The binder covers a patch built mostly from loops on a DUF982 domain-containing protein from Mesorhizobium, a surface where aromatic and aliphatic side chains lie among polar and charged ones. All structures are models, and computation alone decides whether a change strengthens, weakens or maintains binding.

Target sequence: MTLVRPADGVSPGATRDGGAAMDEAWFSRPVPVANGISGEINNVLNANQAIDLLTKHWRGAGSQKHKTALRACRQAMNGGIAADLARDALIDAAREAHMLVE

Starting sequence of the 83-residue minibinder: SPLTYNEALQMITDVQGENRDSAEGMLASLKALRRMRREIKKAGAKGEGVDMTPKELKTVIRYLSFNIRKTKREIAALEAANQ

Predicted structure:
């Protein structure tokens, strides 16, 4: 059992340059986000997880920072920006929403 | 008690925060991450020792793999800077 599926196997360089492994756009460090009434802390590890959080249970959805974070995370998933730039945008949105654990 | 998802993430974060000023410290971190991945894979296959959903387990293993690659790159960069 491996974390990574048997790749389509025929493109070794693609897995490093823009292949499906960039797929989650992993952050260099987690973003600790408290959500919900329980105060449960979700450690957001990548842009893919960030998108899920930003679209499902976001406090104050629709603010400019919320929109910016969602756009940045989607761009990071597509390789359009570095994952840590999306991480920065997520932090700004989480701080604005009082969801960032500091 | 069984290892939870958030506990595993904290262990990985703690290893990432340990002494990063030397190749020896980074190599120790790399070894710790590899051991952790091996042990979590084994516990997940056995169905004991972890308190994680299949999705959580997959995510932890993938995050470990990412951190192993990142640490290898950092070691290489440190060695190049010190030549």

In the starting model, helix 3 of the binder lies against target loop residues E24, W26, S28 and L45, while helix 1 meets L45 and the strand residue N43. Each trial is compared with the parent, the best design up to that point. Substitutions always refer to the binder.

The first trial is R62Y, in helix 3, where the arginine forms a salt bridge with target E24 and rests against target W26. With R62Y in place, predicted binding falls sharply, and the binder cannot be placed reliably. Tyrosine removes the positive charge, but the greater problem may be fitting a broad, rigid ring where a flexible chain lay.

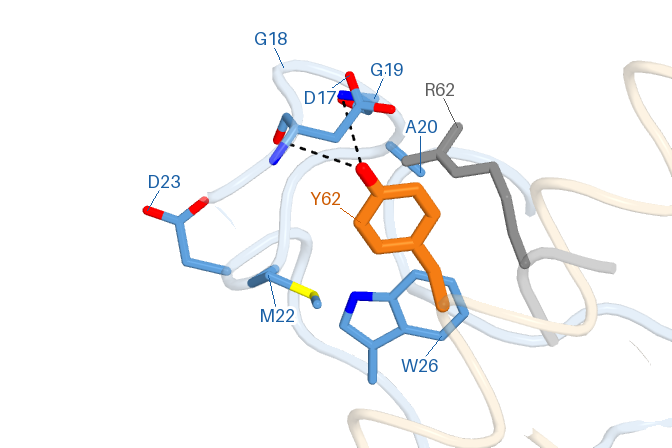
R62Y near target residues D17 to A20, M22, D23 and W26, with the old side chain gray, the new one orange and the target blue, as in all close-ups. Here and below, any dashes link polar atoms that lie close in one sampled model; the text follows the consensus of the predictions, so the two can differ.

K41Y replaces a helix 2 lysine that has no consistent contact with the target. The substitution is expected to leave the complex about as strong as before. The binder moves somewhat, Y41 meets target L3, P6 and P12, and binder K58 reaches target M1. These contacts near the target's N terminus apparently add little, and the parent is kept.

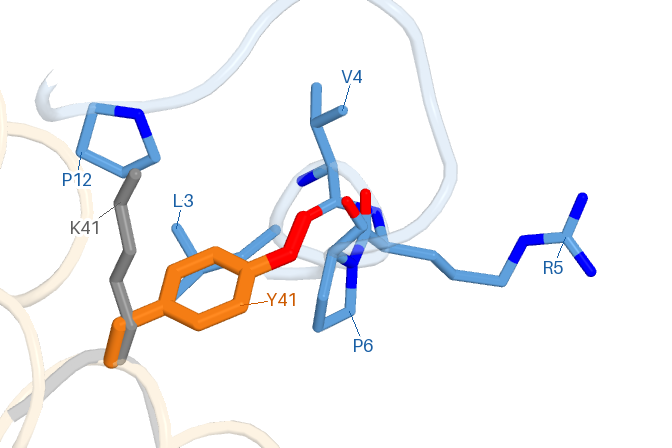
K41Y with target L3, V4, R5, P6 and P12, the parent overlaid on the variant.

Y63W enlarges a helix 3 aromatic residue that contacts target W26 and L45. As a result of Y63W, predicted affinity increases. The tryptophan keeps both contacts and extends to target F27, R29 and P30, probably because its two fused rings cover more of this largely nonpolar surface. Y63W is carried forward.

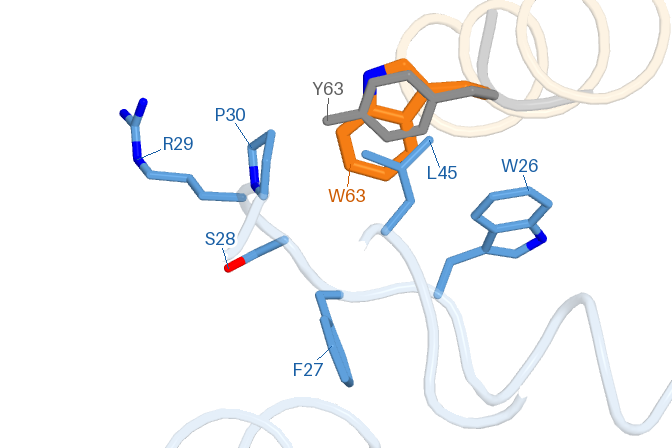
Y63W with target W26 to P30 and L45.

G17N/N19D alters a glycine in helix 1 and an asparagine in the following loop, neither in regular contact with the target. The pair greatly enhances predicted affinity. N17 forms a hydrogen bond with target R29, and binder Q16 now lies against R29, hydrogen-bonding to it through its own backbone and also to the backbone of target S28. D19 makes no lasting contact. The new polar network plausibly explains the gain, although neither substitution is tested alone. Both enter the parent.

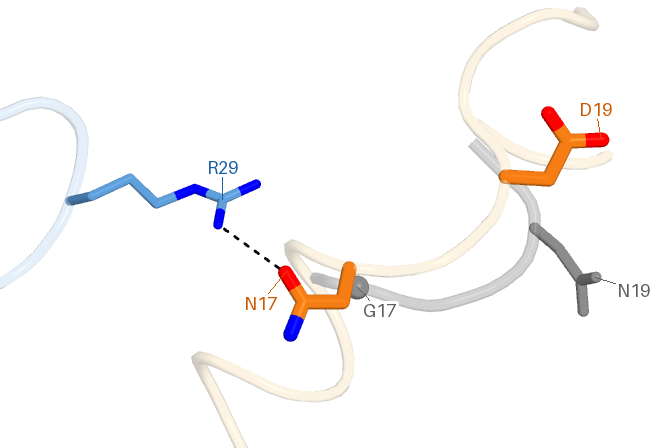
G17N/N19D with target R29.

R62D reverses the charge of the residue that pairs with target E24 and touches target W26. With R62D in place, computed binding drops steeply, and no dependable arrangement of the complex emerges. Repulsion between the aspartate and E24 is a likely cause.

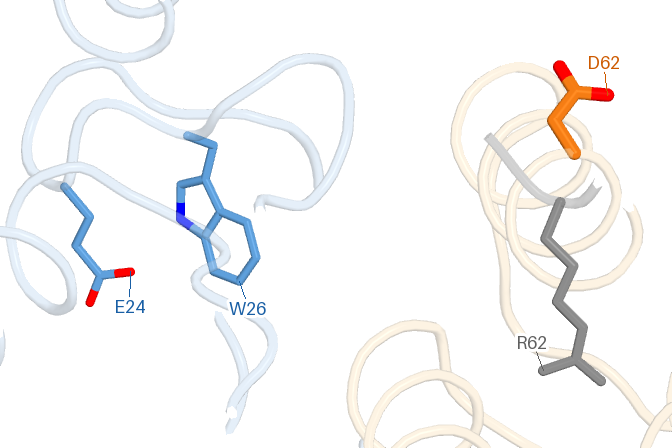
R62D with target E24 and W26.

Y5F/L9F changes two helix 1 residues: Y5 grazes target L45 and Q49, and L9 sits against target N43 and L45. This combination is expected to weaken the complex severely. The binder's position becomes uncertain, so new contacts cannot be assigned. A ring at position 9 may be too bulky, but loss of the tyrosine hydroxyl could also contribute.

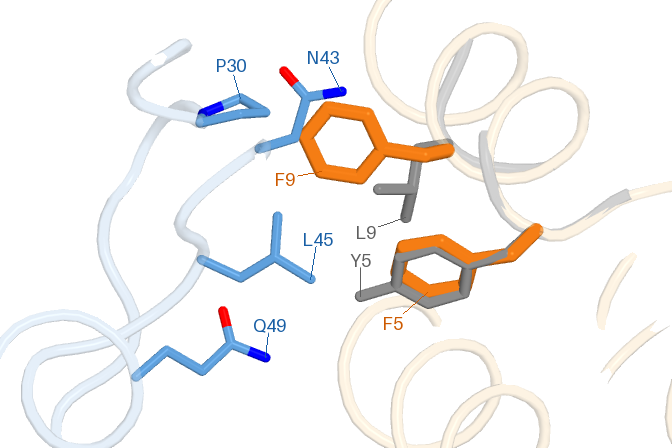
Y5F/L9F with target P30, N43, L45 and Q49, the variant overlaid on the parent.

N67L replaces a helix 3 asparagine that does not consistently reach the target. As a result, modelled affinity increases. L67 contacts target S28, and the binder settles differently, bringing its T13 against target P30 and its T59 against target W26. Binder W63 exchanges its packing contact with target F27 for a hydrogen bond to that residue's backbone. The benefit may come from this reseating as much as from the leucine's own contact. N67L is retained.

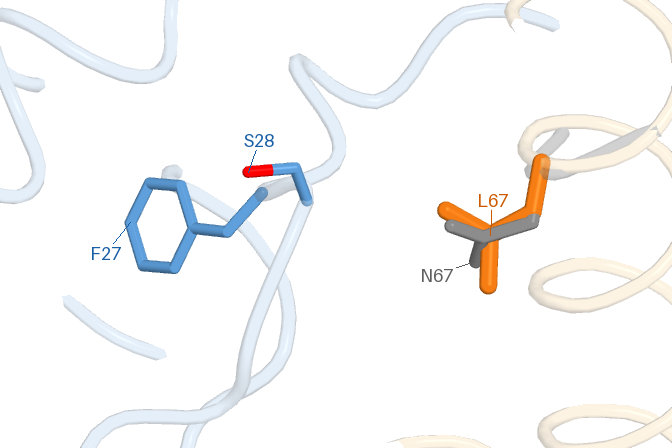
N67L with target F27 and S28, the parent overlaid on the variant.

L9M exchanges the branched leucine against target N43 and L45 for a longer, unbranched side chain. The substitution greatly reduces predicted affinity. M9 touches the same residues, but the binder is displaced. Its K70 gains contact with target S28, while its N6 loses a hydrogen bond to target N43, and T13 and T59 leave target P30 and W26. The shape of leucine seems to matter for seating the surrounding interface.

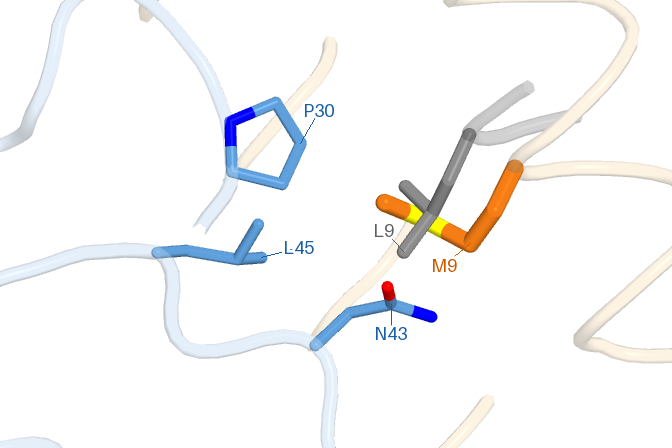
L9M with target P30, N43 and L45.

F66W enlarges a helix 3 ring that lies against target W26. With F66W in place, predicted binding falls markedly. The binder adopts a different orientation, in which W66 has no stable partner. The space beside W26 may not readily accept the larger ring.

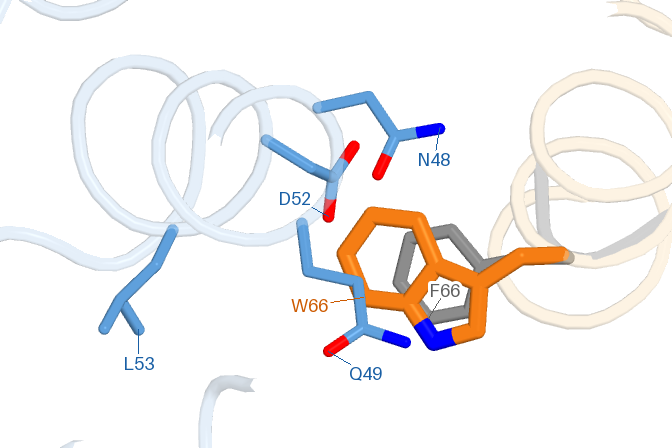
F66W with target N48, Q49, D52 and L53, the parent overlaid on the variant.

N6D introduces a negative charge in helix 1, where the asparagine hydrogen-bonds to target N43. It is expected to leave the strength of the complex essentially unchanged. D6 keeps the hydrogen bond, presumably because either side chain can accept one from the amide of N43. The parent keeps N6.

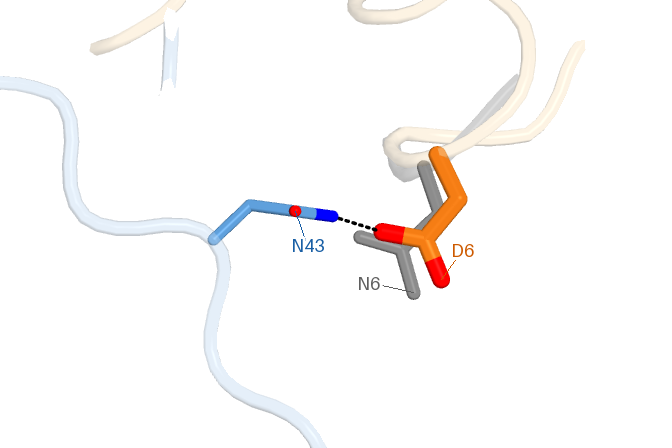
N6D with target N43.

F66S/K70R replaces the ring against target W26 together with a helix 3 lysine that only brushes target S28 and D84. As a result, predicted affinity decreases substantially. Neither new residue holds a contact, the binder shifts, and its Q16 no longer lies against target R29. Loss of the aromatic surface is a plausible cause, though this trial cannot separate the two substitutions.

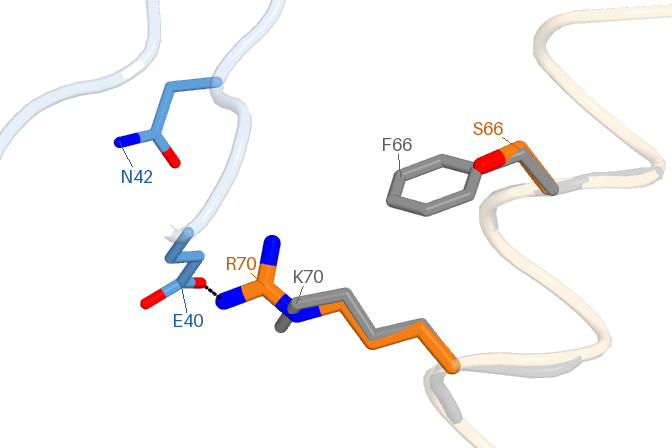
F66S/K70R with target E40 and N42, the parent overlaid on the variant.

R62N puts a short, neutral amide in place of the arginine that contacts target W26 and pairs with target E24. The substitution is roughly neutral with respect to predicted affinity. N62 still touches W26 but loses E24, so the salt bridge appears dispensable in this parent. The earlier losses with tyrosine and aspartate may therefore reflect bulk and repulsion, although they arose in earlier parents. R62 stays.

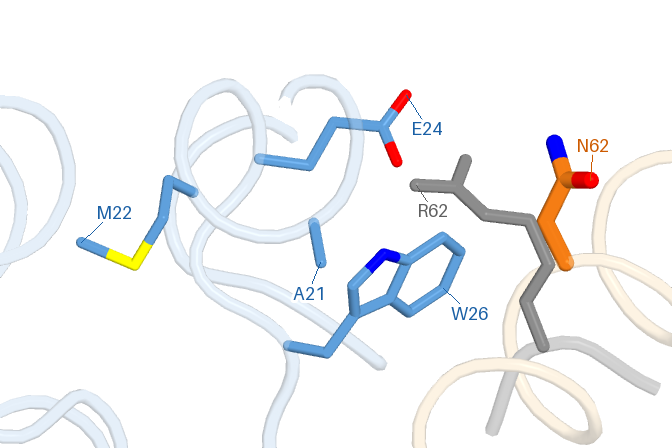
R62N with target A21, M22, E24 and W26.

F66W/L67Q changes adjacent helix 3 residues that contact target W26 and S28, respectively. With both in place, modelled binding falls steeply. W66 touches target W26, F27 and S28, and Q67 hydrogen-bonds to the S28 backbone, but the binder moves and its Q16 loses its packing against target R29. F66W alone already carries a large predicted penalty, which these local contacts do not repair.

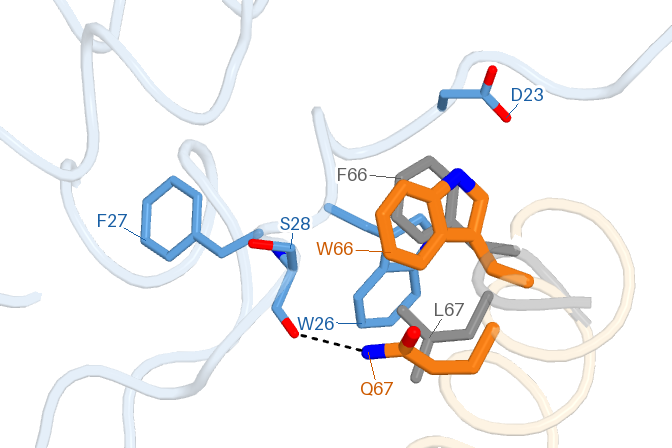
F66W/L67Q with target D23, W26, F27 and S28.

F66S, now on its own, removes the ring beside target W26. It is expected to weaken the complex greatly, and the model gives no trustworthy placement. The serine alone could thus account for the loss with F66S/K70R. Since both smaller and larger residues fare poorly, phenylalanine appears to be a close fit.

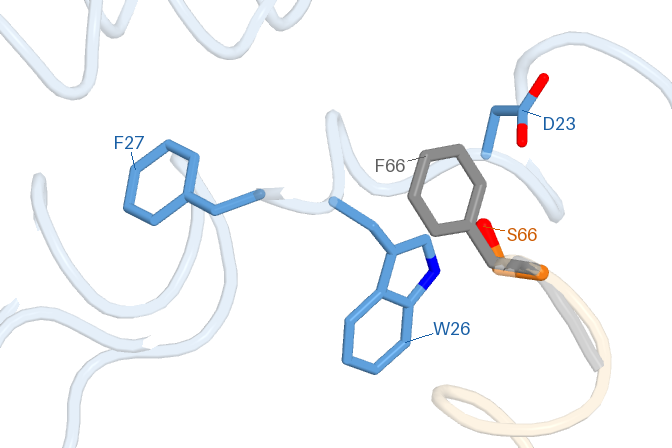
F66S with target D23, W26 and F27, the variant overlaid on the parent.

R62K substitutes another long, basic side chain for the arginine against target E24 and W26. Predicted affinity holds at about the parent's level. Despite some movement of the binder, K62 keeps the salt bridge and the W26 contact, suggesting that arginine's guanidinium group is not required. The substitution is not adopted.

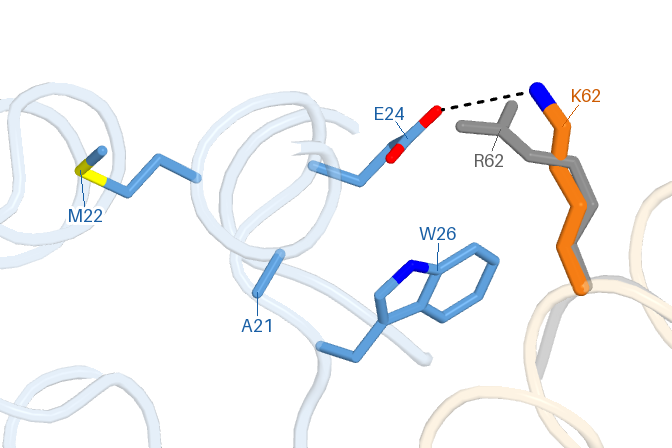
R62K with target A21, M22, E24 and W26.

W63H shrinks the residue that contacts target W26, R29, P30 and L45 and hydrogen-bonds to the target F27 backbone. The substitution strongly reduces computed affinity. H63 keeps the hydrogen bond and most partners but loses R29, and binder T13 parts from P30. As the comparison with tyrosine also suggests, this site seems to reward a broad hydrophobic ring.

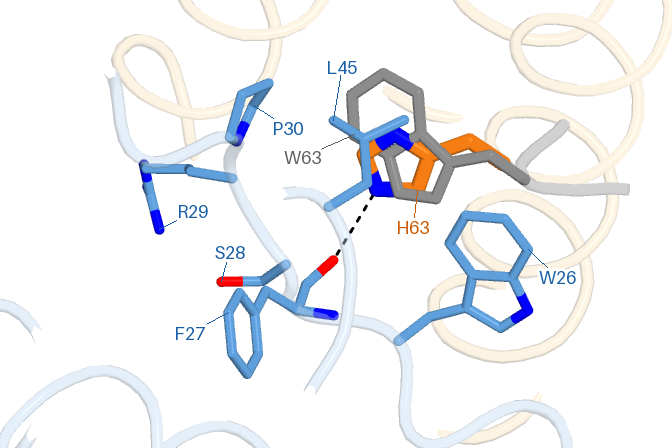
W63H with target W26 to P30 and L45.

L9F/R62K alters the leucine against target N43 and L45 and the arginine against target E24 and W26. With the pair in place, predicted binding falls far below the parent's. Both new residues keep those partners, but binder T13 loses target P30 while binder K70 gains target S28, as with L9M. Because R62K alone is about neutral, L9F is the likelier cause.

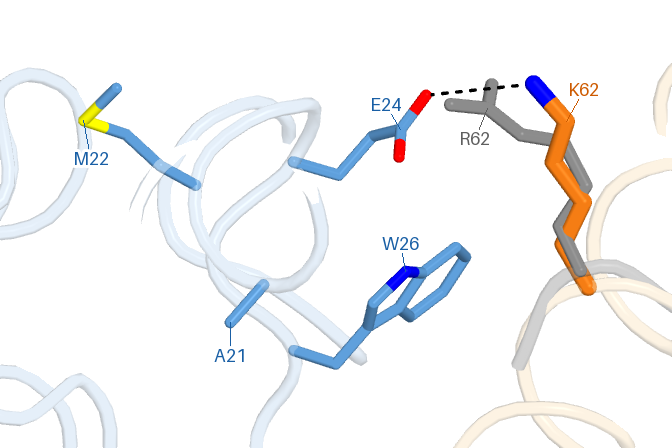
R62K with target A21, M22, E24 and W26.

R69K replaces a helix 3 arginine that forms a salt bridge with target D23. The complex is expected to remain about as stable. K69 makes no persistent contact, which suggests that this ion pair contributes little, perhaps because water competes for both charges. The parent keeps R69.

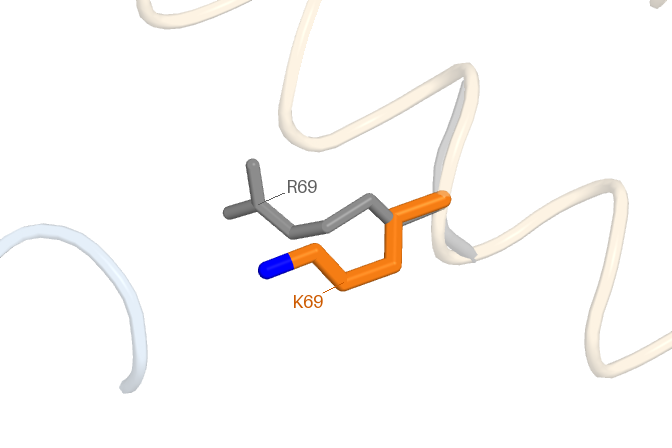
R69K, the parent overlaid on the variant, with no target residue near enough to draw.

L9M/N17D changes the leucine against target N43 and L45 and the asparagine that hydrogen-bonds to target R29. As a result, predicted affinity decreases sharply. M9 keeps its partners, D17 forms a salt bridge with R29, and binder K70 meets target S28, but binder T13 and Q16 lose their packing against target P30 and R29. L9M alone gives a similarly large loss, so the effect of N17D is unresolved.

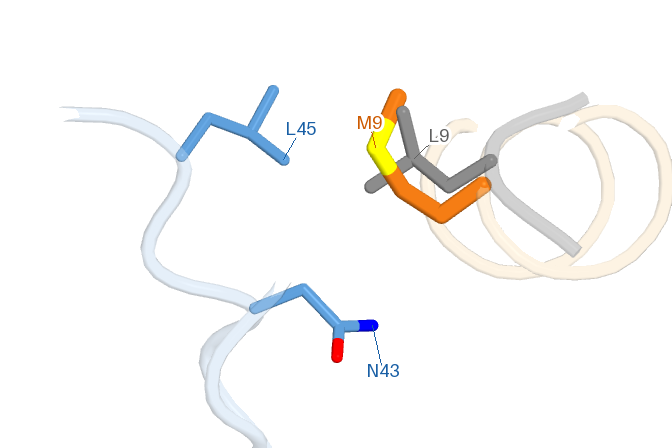
L9M with target N43 and L45.

The best design overall carries G17N/N19D/Y63W/N67L. Its interface is modelled with confidence, and its predicted binding is far stronger than that of the starting design.

Final sequence: SPLTYNEALQMITDVQNEDRDSAEGMLASLKALRRMRREIKKAGAKGEGVDMTPKELKTVIRWLSFLIRKTKREIAALEAANQ

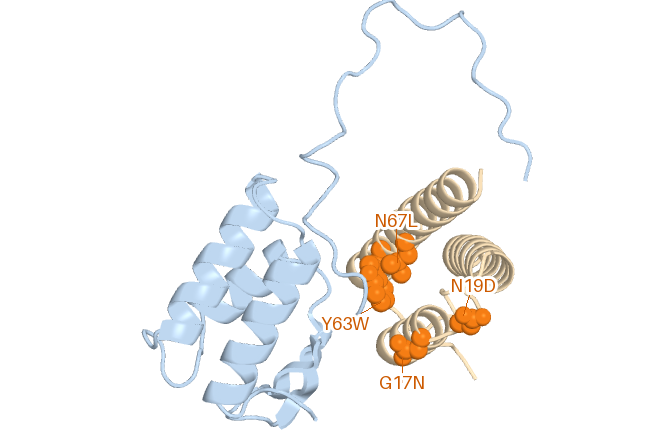
The final complex, with the target pale blue, the binder pale orange and the side chains that differ from the start shown as orange spheres.

The predictions favor a binder that fits closely shaped hydrophobic side chains around target W26, P30 and L45. Tryptophan at binder position 63 spans all three, phenylalanine at 66 lies against W26, leucine at 9 meets N43 and L45, and leucine at 67 covers S28. Beside this core, they favor hydrogen bonds to target R29 and the S28 backbone, supplied by binder Q16 and N17 in designs that also carry D19. The salt bridges to target D23 and E24 appear optional: position 69 tolerates lysine, position 62 tolerates lysine or asparagine, and position 6 can meet N43 with asparagine or aspartate. The changes to avoid are aspartate or tyrosine at 62, a smaller ring at 63, a larger ring or a small polar residue at 66, and methionine or probably phenylalanine at 9.